# Side-chain replacements in a minibinder for an AraC family regulator

The starting design was an 88-residue helical minibinder, modelled against an AraC family transcriptional regulator from Alkalimarinus, possibly a single domain of it.

Target sequence: MALDLTFVATKIQLVWREKPETVCCSLSQMAAELKMSRRTLQRKLKEENTCYLSLQDSARLDLTICFLAAGKSVEEISDALGFADRRCFTRAFKRWTGNSPRAYIKQL

Starting binder: MNSKEILKELEKEYEKEVKKGRFSVELGNAIFGWEQFIKYKEKYEKGEMSEEEFKFRKKELRMMFEVRKLKSKKFKKIFKKVVEFLKQ

Here is the predicted structure of the unmutated complex.
Amino acid sequence: MALDLTFVATKIQLVWREKPETVCCSLSQMAAELKMSRRTLQRKLKEENTCYLSLQDSARLDLTICFLAAGKSVEEISDALGFADRRCFTRAFKRWTGNSPRAYIKQL
Amino acid sequence: MNSKEILKELEKEYEKEVKKGRFSVELGNAIFGWEQFIKYKEKYEKGEMSEEEFKFRKKELRMMFEVRKLKSKKFKKIFKKVVEFLKQ
């Protein structure tokens, strides 16, 4: 594995790779998982020129693509990723990709 | 270019960012996905994965890299190479 494990951001990505269902966990919950305070985790991410929300959005997008490829409905994906409803999910997906989930699937 | 050479190119771009003191979310996720694809490819070559499942995993990864290519300003070129490889 060539990724630099001294980055706390890499450790977070590994947690989600091994436990994708935890992608929606809060910054505080992730900090506890990594045995540090919320403040320490936030500071380390800033020093690495990233933030928790950016990491989480990227991971949620990847999971969205996996679910779409598997034929999951927008409602199922929205629920799995912790969105309030499918309109919130659709707006986020369009923000991430420039397309609605249905339009993205048709381009495949 | 083969799948392991693509991994090395992704890792080279990642190392360039590390030398600048930067973590790249885009490249980190791309490398994790590509490493998993190499494992699927090895299983398929050993007869441990059906052709249908391998095609599905390849399509899944291509979909992910299409999005990475679309979103990325810095790494569009390497993500485009990956997409072209996965279309073969």

The binder's first two helices and their connecting loop lay against the target's N-terminal region, with loop residue F23 nestled among target F7, A9, T10, Q13 and L55. Helix 3 covered a largely nonpolar patch around target L61, I65, C66 and A69. Every structure and outcome here was computed, and none was measured.

## Contacts along the helices and loop

The first variant, Y14L with K39E, was predicted to bind worse than the start. In helix 1, leucine kept the contact with target L3 but lost tyrosine's hydrogen bond to target T10. In helix 2, K39E removed a positive charge near target R17 without forming a steady contact. Any electrostatic relief apparently fell short of the cost.

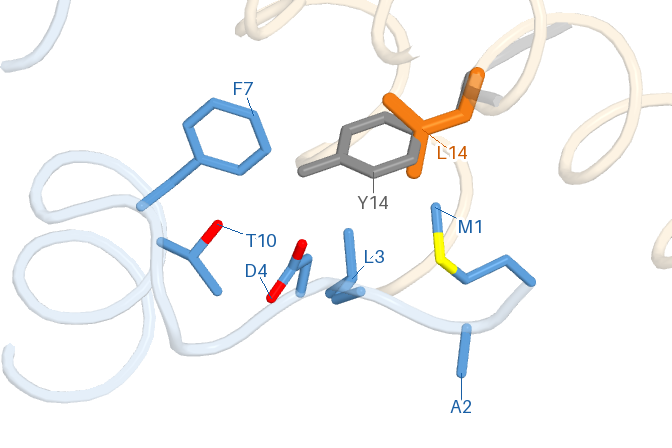
Y14L near target L3 and T10, with the old side chain gray, the new one orange and target residues blue. Only one of the repeated predictions is pictured each time, with dashes for its possible hydrogen bonds; the text goes by what most predictions agree on, which may be fewer bonds.

With V25S and M64W, the modelled interaction became far weaker. V25 in helix 2 had rested against target L55, and M64 in helix 3 against target I65 and C66. Serine offers less nonpolar surface and tryptophan might crowd its site, but the variant could not be placed reliably, leaving the cause open.

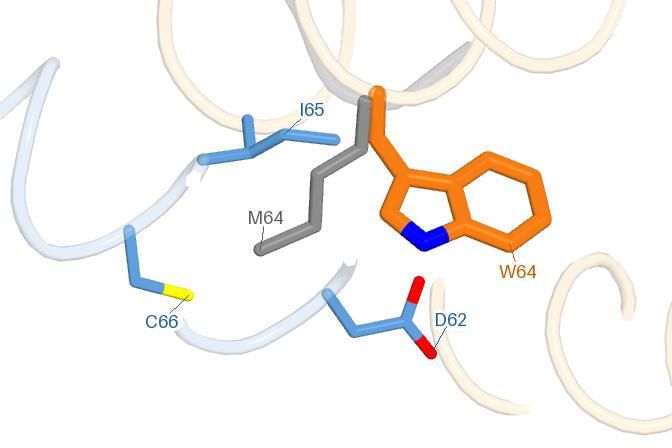
M64W beside target D62, I65 and C66.

F23K with E35I was computed to be strongly unfavorable. This pair put a charge in place of the loop's well-enclosed ring and removed the salt bridge from helix 2 to target R17. No dependable binding mode emerged to show which mattered more.

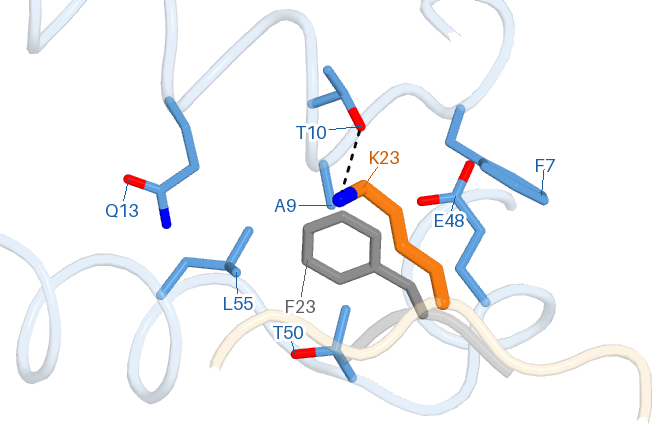
F23K among target F7, A9, T10, Q13 and L55.

Combining E35A and R68A also gave a far worse prediction, with an uncertain placement. Alanine could sustain neither of the original salt bridges, E35 to target R17 and R68 to target D62.

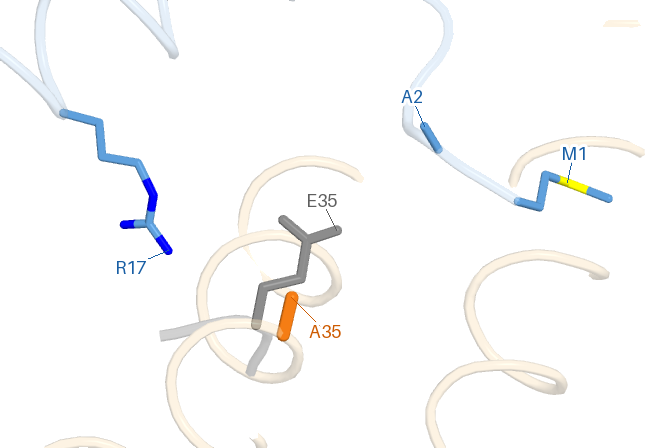
E35A near target M1, A2 and R17.

R68N alone was predicted to bind far worse, again without a trustworthy arrangement. Asparagine is short and neutral, so helix 3 probably needed arginine's reach and charge to pair with target D62. The starting design remained the best design so far.

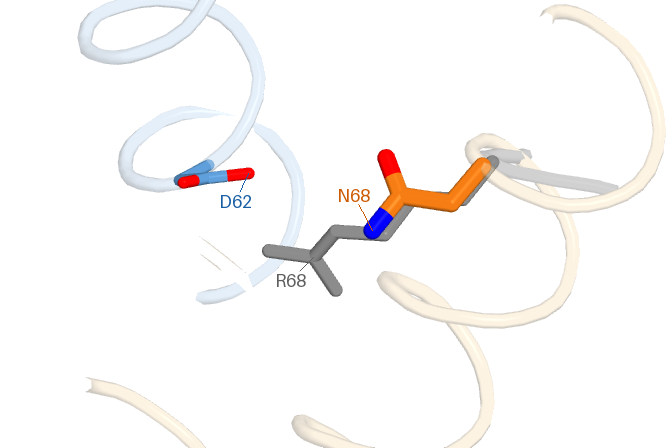
R68N opposite target D62.

## Helix 2 and the preceding loop

G28F made the modelled interaction stronger. Glycine had only grazed target L3 and Q13, whereas phenylalanine reached target M1, L3, T10, Q13 and R17. Helix 1 gave up some contacts, including the Y14 hydrogen bond, but filling the vacant space seems to have outweighed that, and glycine is also a poor helix former. This became the best design so far.

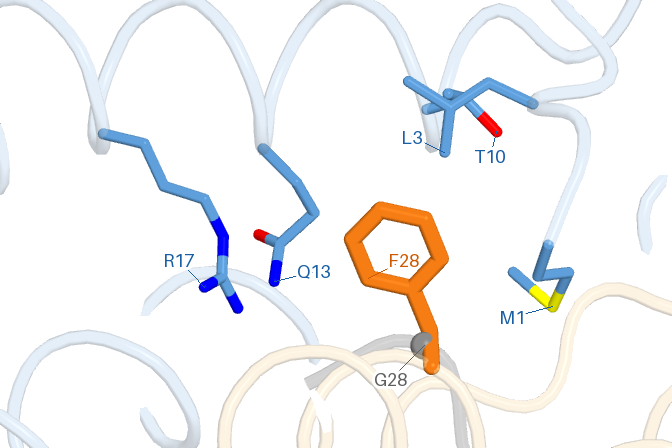
G28F among target M1, L3, T10, Q13 and R17.

On that background, R22K with N29K was predicted to bind worse. Loop position 22 still touched target N49. N29 had been hydrogen bonded to target R17 and S58; lysine kept S58 and added a salt bridge to target D62, but lost R17. A new ion pair was not enough, perhaps because R68 already served D62.

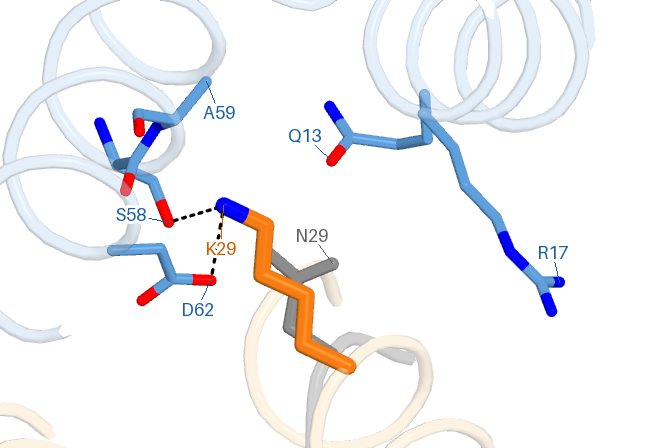
N29K near target R17, S58 and D62.

G21K left predicted binding about the same. Both glycine and lysine at this loop position merely skimmed target F7, E47 and E48, and the added charge formed no salt bridge with either glutamate.

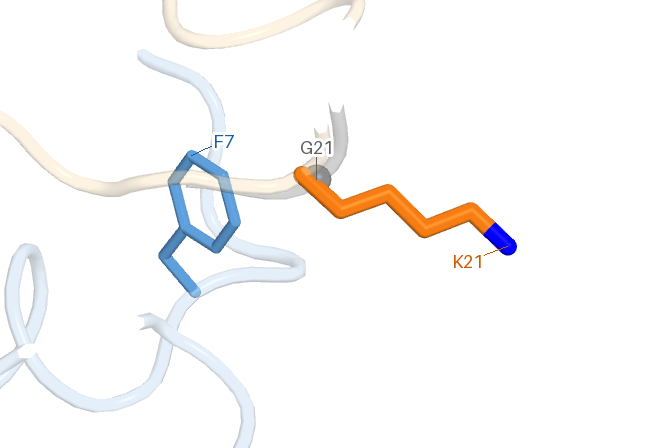
G21K near target F7.

E35V was likewise computed to be neutral. In the F28 design, E35 had been hydrogen bonded to the backbone of target M1 instead of pairing with target R17. Valine made no lasting contact, suggesting that this bond to the chain end was worth little.

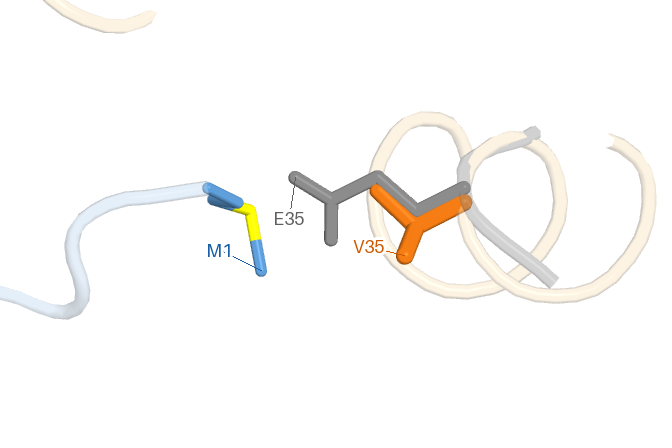
E35V beside target M1.

The modelled interaction hardly changed with F32L. Leucine preserved phenylalanine's contact with target R17 and also reached target M1, so an aromatic ring seemed optional here. None of these variants displaced the G28F design.

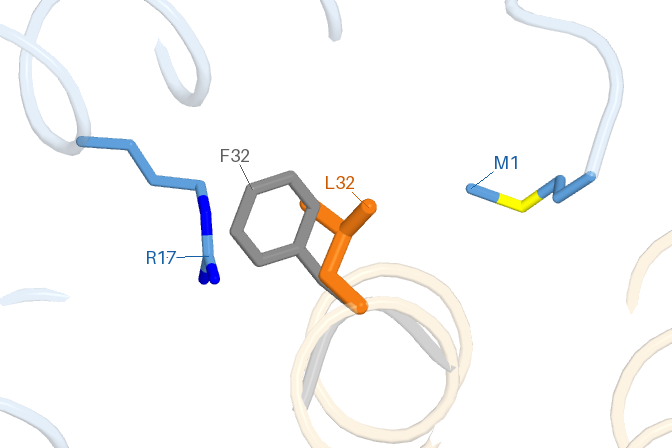
F32L next to target M1 and R17.

## The loop pocket and the target's N-terminal region

F23M with K71S weakened the modelled interaction. Methionine still met target F7, A9 and T10, but lost target Q13 and L55 and the backbone hydrogen bond to target E48. In helix 3, serine could only brush target W96, which lysine's long chain had lain against. Either loss could have contributed.

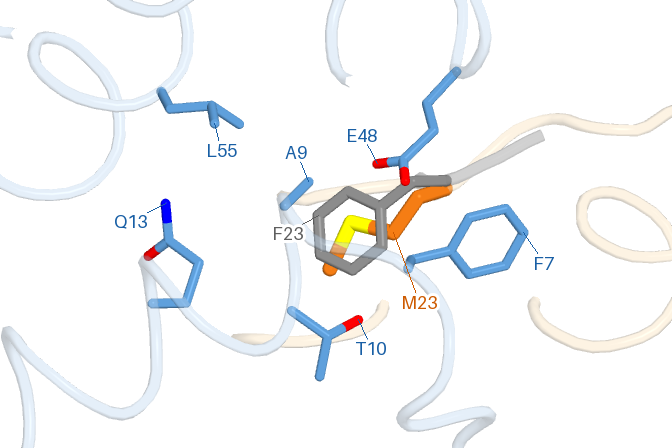
F23M among target F7, A9, T10, Q13, E48 and L55.

Y14W made little difference to predicted binding. Tyrosine had by then been touching target M1, and tryptophan made only glancing contact with target A2, so the larger ring found nothing substantial to cover.

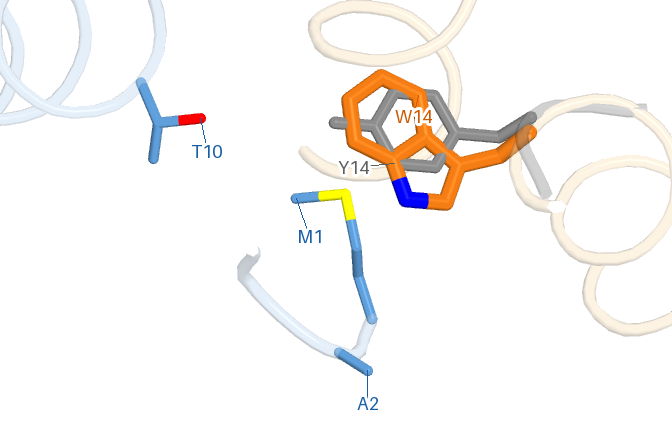
Y14W near target M1, A2 and T10.

Y14E with F23Y was predicted to bind far worse. Glutamate lost the contact with target M1. Tyrosine retained most of phenylalanine's partners, except target Q13, while binder V25, F28 and M63 each shed a contact. A hydroxyl may be awkward in this pocket, though the new charge at position 14 could also be responsible.

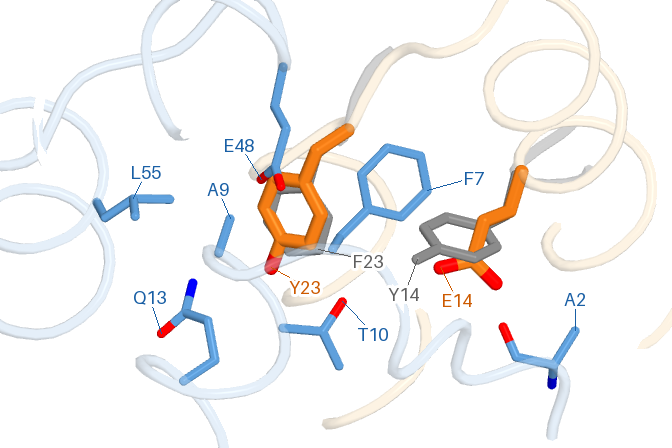
F23Y and Y14E with target A2, F7, A9, T10, Q13, E48 and L55.

F28L paired with E60W was computed to be highly unfavorable. Of the ring's former partners, leucine kept only target T10. Tryptophan in helix 3 added target I65 to glutamate's contacts with target C66 and A69. Meanwhile binder F23 lost its hold on target E48 and L55, suggesting that the pair had disturbed the loop's seating.

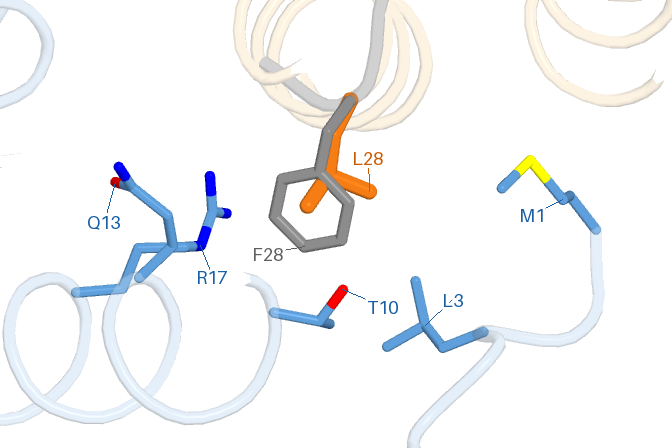
F28L among target M1, L3, T10, Q13 and R17.

The prediction worsened for F28G with N29Q. Glycine reopened the space that the ring had filled, and glutamine hydrogen bonded to target Q13 and D62 in place of R17 and S58. Some helix 1 contacts returned, apparently without compensating. The G28F design stayed the best design so far.

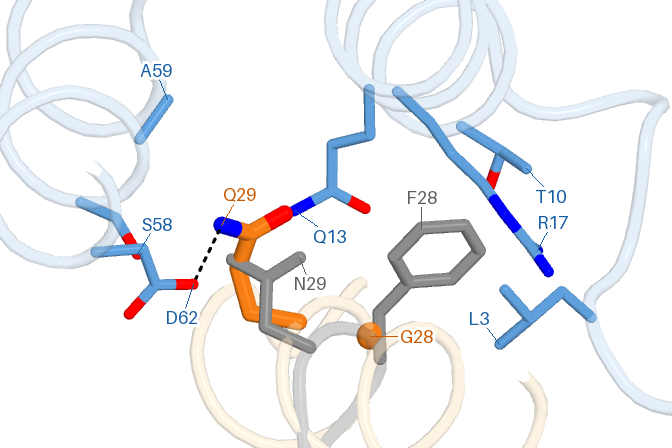
N29Q and F28G near target L3, T10, Q13, R17, S58 and D62.

## Helix 3 and the edges of the interface

F32Y with M64L was predicted to bind better and became the best design so far. Tyrosine stayed against target R17, and leucine kept methionine's contacts with target D62, I65 and C66. Nearby, binder V67 exchanged target T97 for I65, and binder K71 gained target L61. The less flexible leucine may have settled helix 3, but these small shifts do not establish which replacement helped.

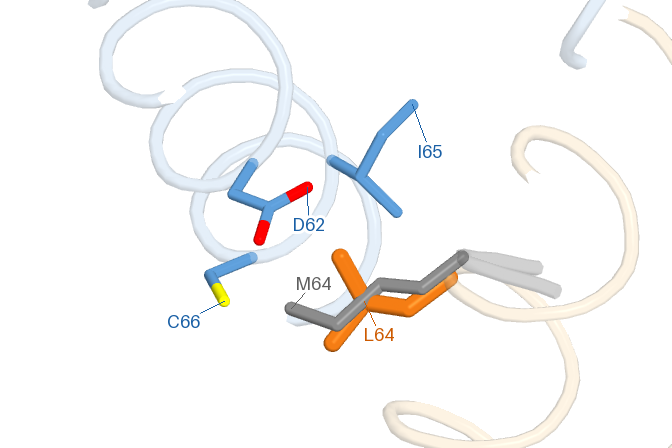
M64L against target D62, I65 and C66.

From that design, Y14H with L64A made the modelled interaction much weaker. Tyrosine had only been skirting target F7 and T10, and histidine made no persistent contact. Alanine withdrew from target D62 and C66 and scarcely reached I65. The lost bulk at position 64 is the likelier cause, although it was not tested alone.

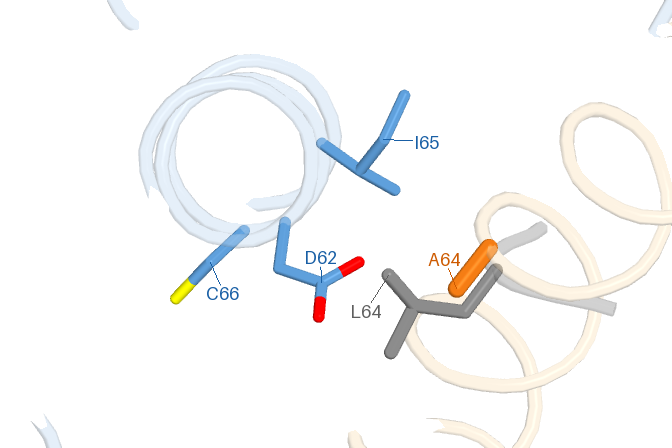
L64A opposite target D62, I65 and C66.

Predicted binding was essentially unchanged by E15L. This helix 1 glutamate had no regular partner, and leucine just grazed target A2, probably too lightly to bury useful surface.

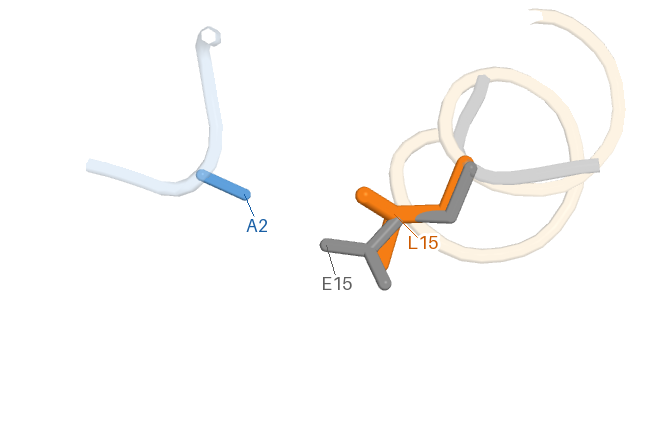
E15L near target A2.

F28R was also computed to be about neutral. Arginine traded the ring's contacts with target L3, T10 and Q13 for a contact with target M1 and a salt bridge to target D4, while approaching the like charge of target R17. Binder Y14 gained a hydrogen bond to D4, and binder N29 lost its bond to R17. The gains and losses appeared to cancel, and phenylalanine was retained.

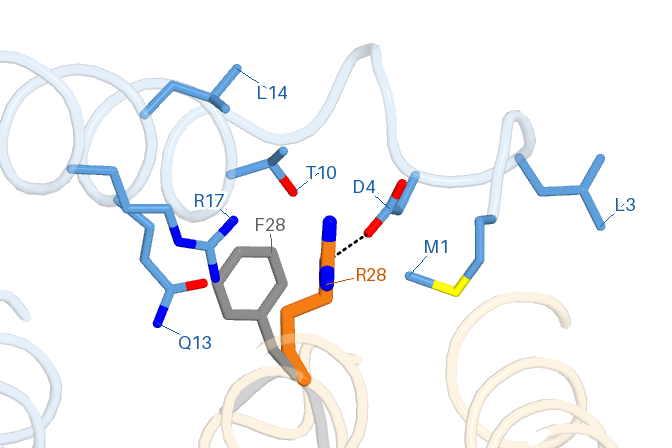
F28R near target M1, L3, D4, T10, Q13 and R17.

## The overall interface

The best design overall carried G28F, F32Y and M64L. It was predicted to bind far better than the start, and its interface was modelled with confidence.

Final binder: MNSKEILKELEKEYEKEVKKGRFSVELFNAIYGWEQFIKYKEKYEKGEMSEEEFKFRKKELRMLFEVRKLKSKKFKKIFKKVVEFLKQ

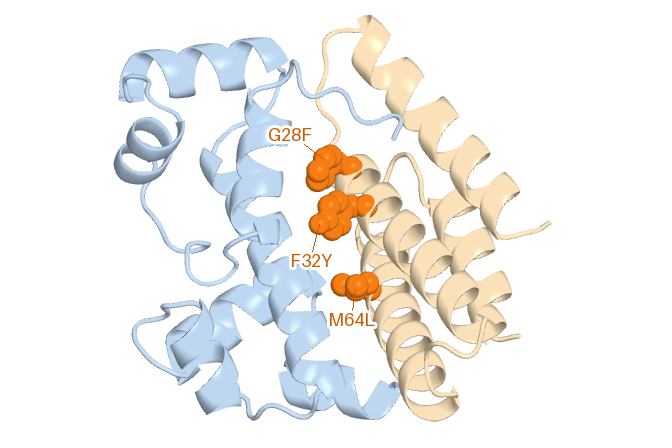
The final complex, with the target pale blue, the binder pale orange and side chains differing from the start as orange spheres.

The predictions favored a binder that fills the space beside target L3, T10 and Q13 from position 28. Phenylalanine there improved on glycine, and arginine did about as well through different contacts. They also favored keeping F23 in the pocket around target F7, A9 and L55, and the small, polar N29 beside target R17 and S58, though those positions were only changed in pairs. Position 32 accommodated aromatic or aliphatic side chains against target R17.

On helix 3, the predictions favored a medium-sized hydrophobic residue at position 64 against target I65 and C66, and arginine at position 68 to pair with target D62. Binder M63, V67 and K71 extended that surface. The changes to avoid, on this evidence, were removing the R68 salt bridge and, less certainly, using a very small or very bulky residue at position 64 or a polar one at position 23. Single replacements at peripheral positions 14, 15, 21 and 35 offered no predicted gain.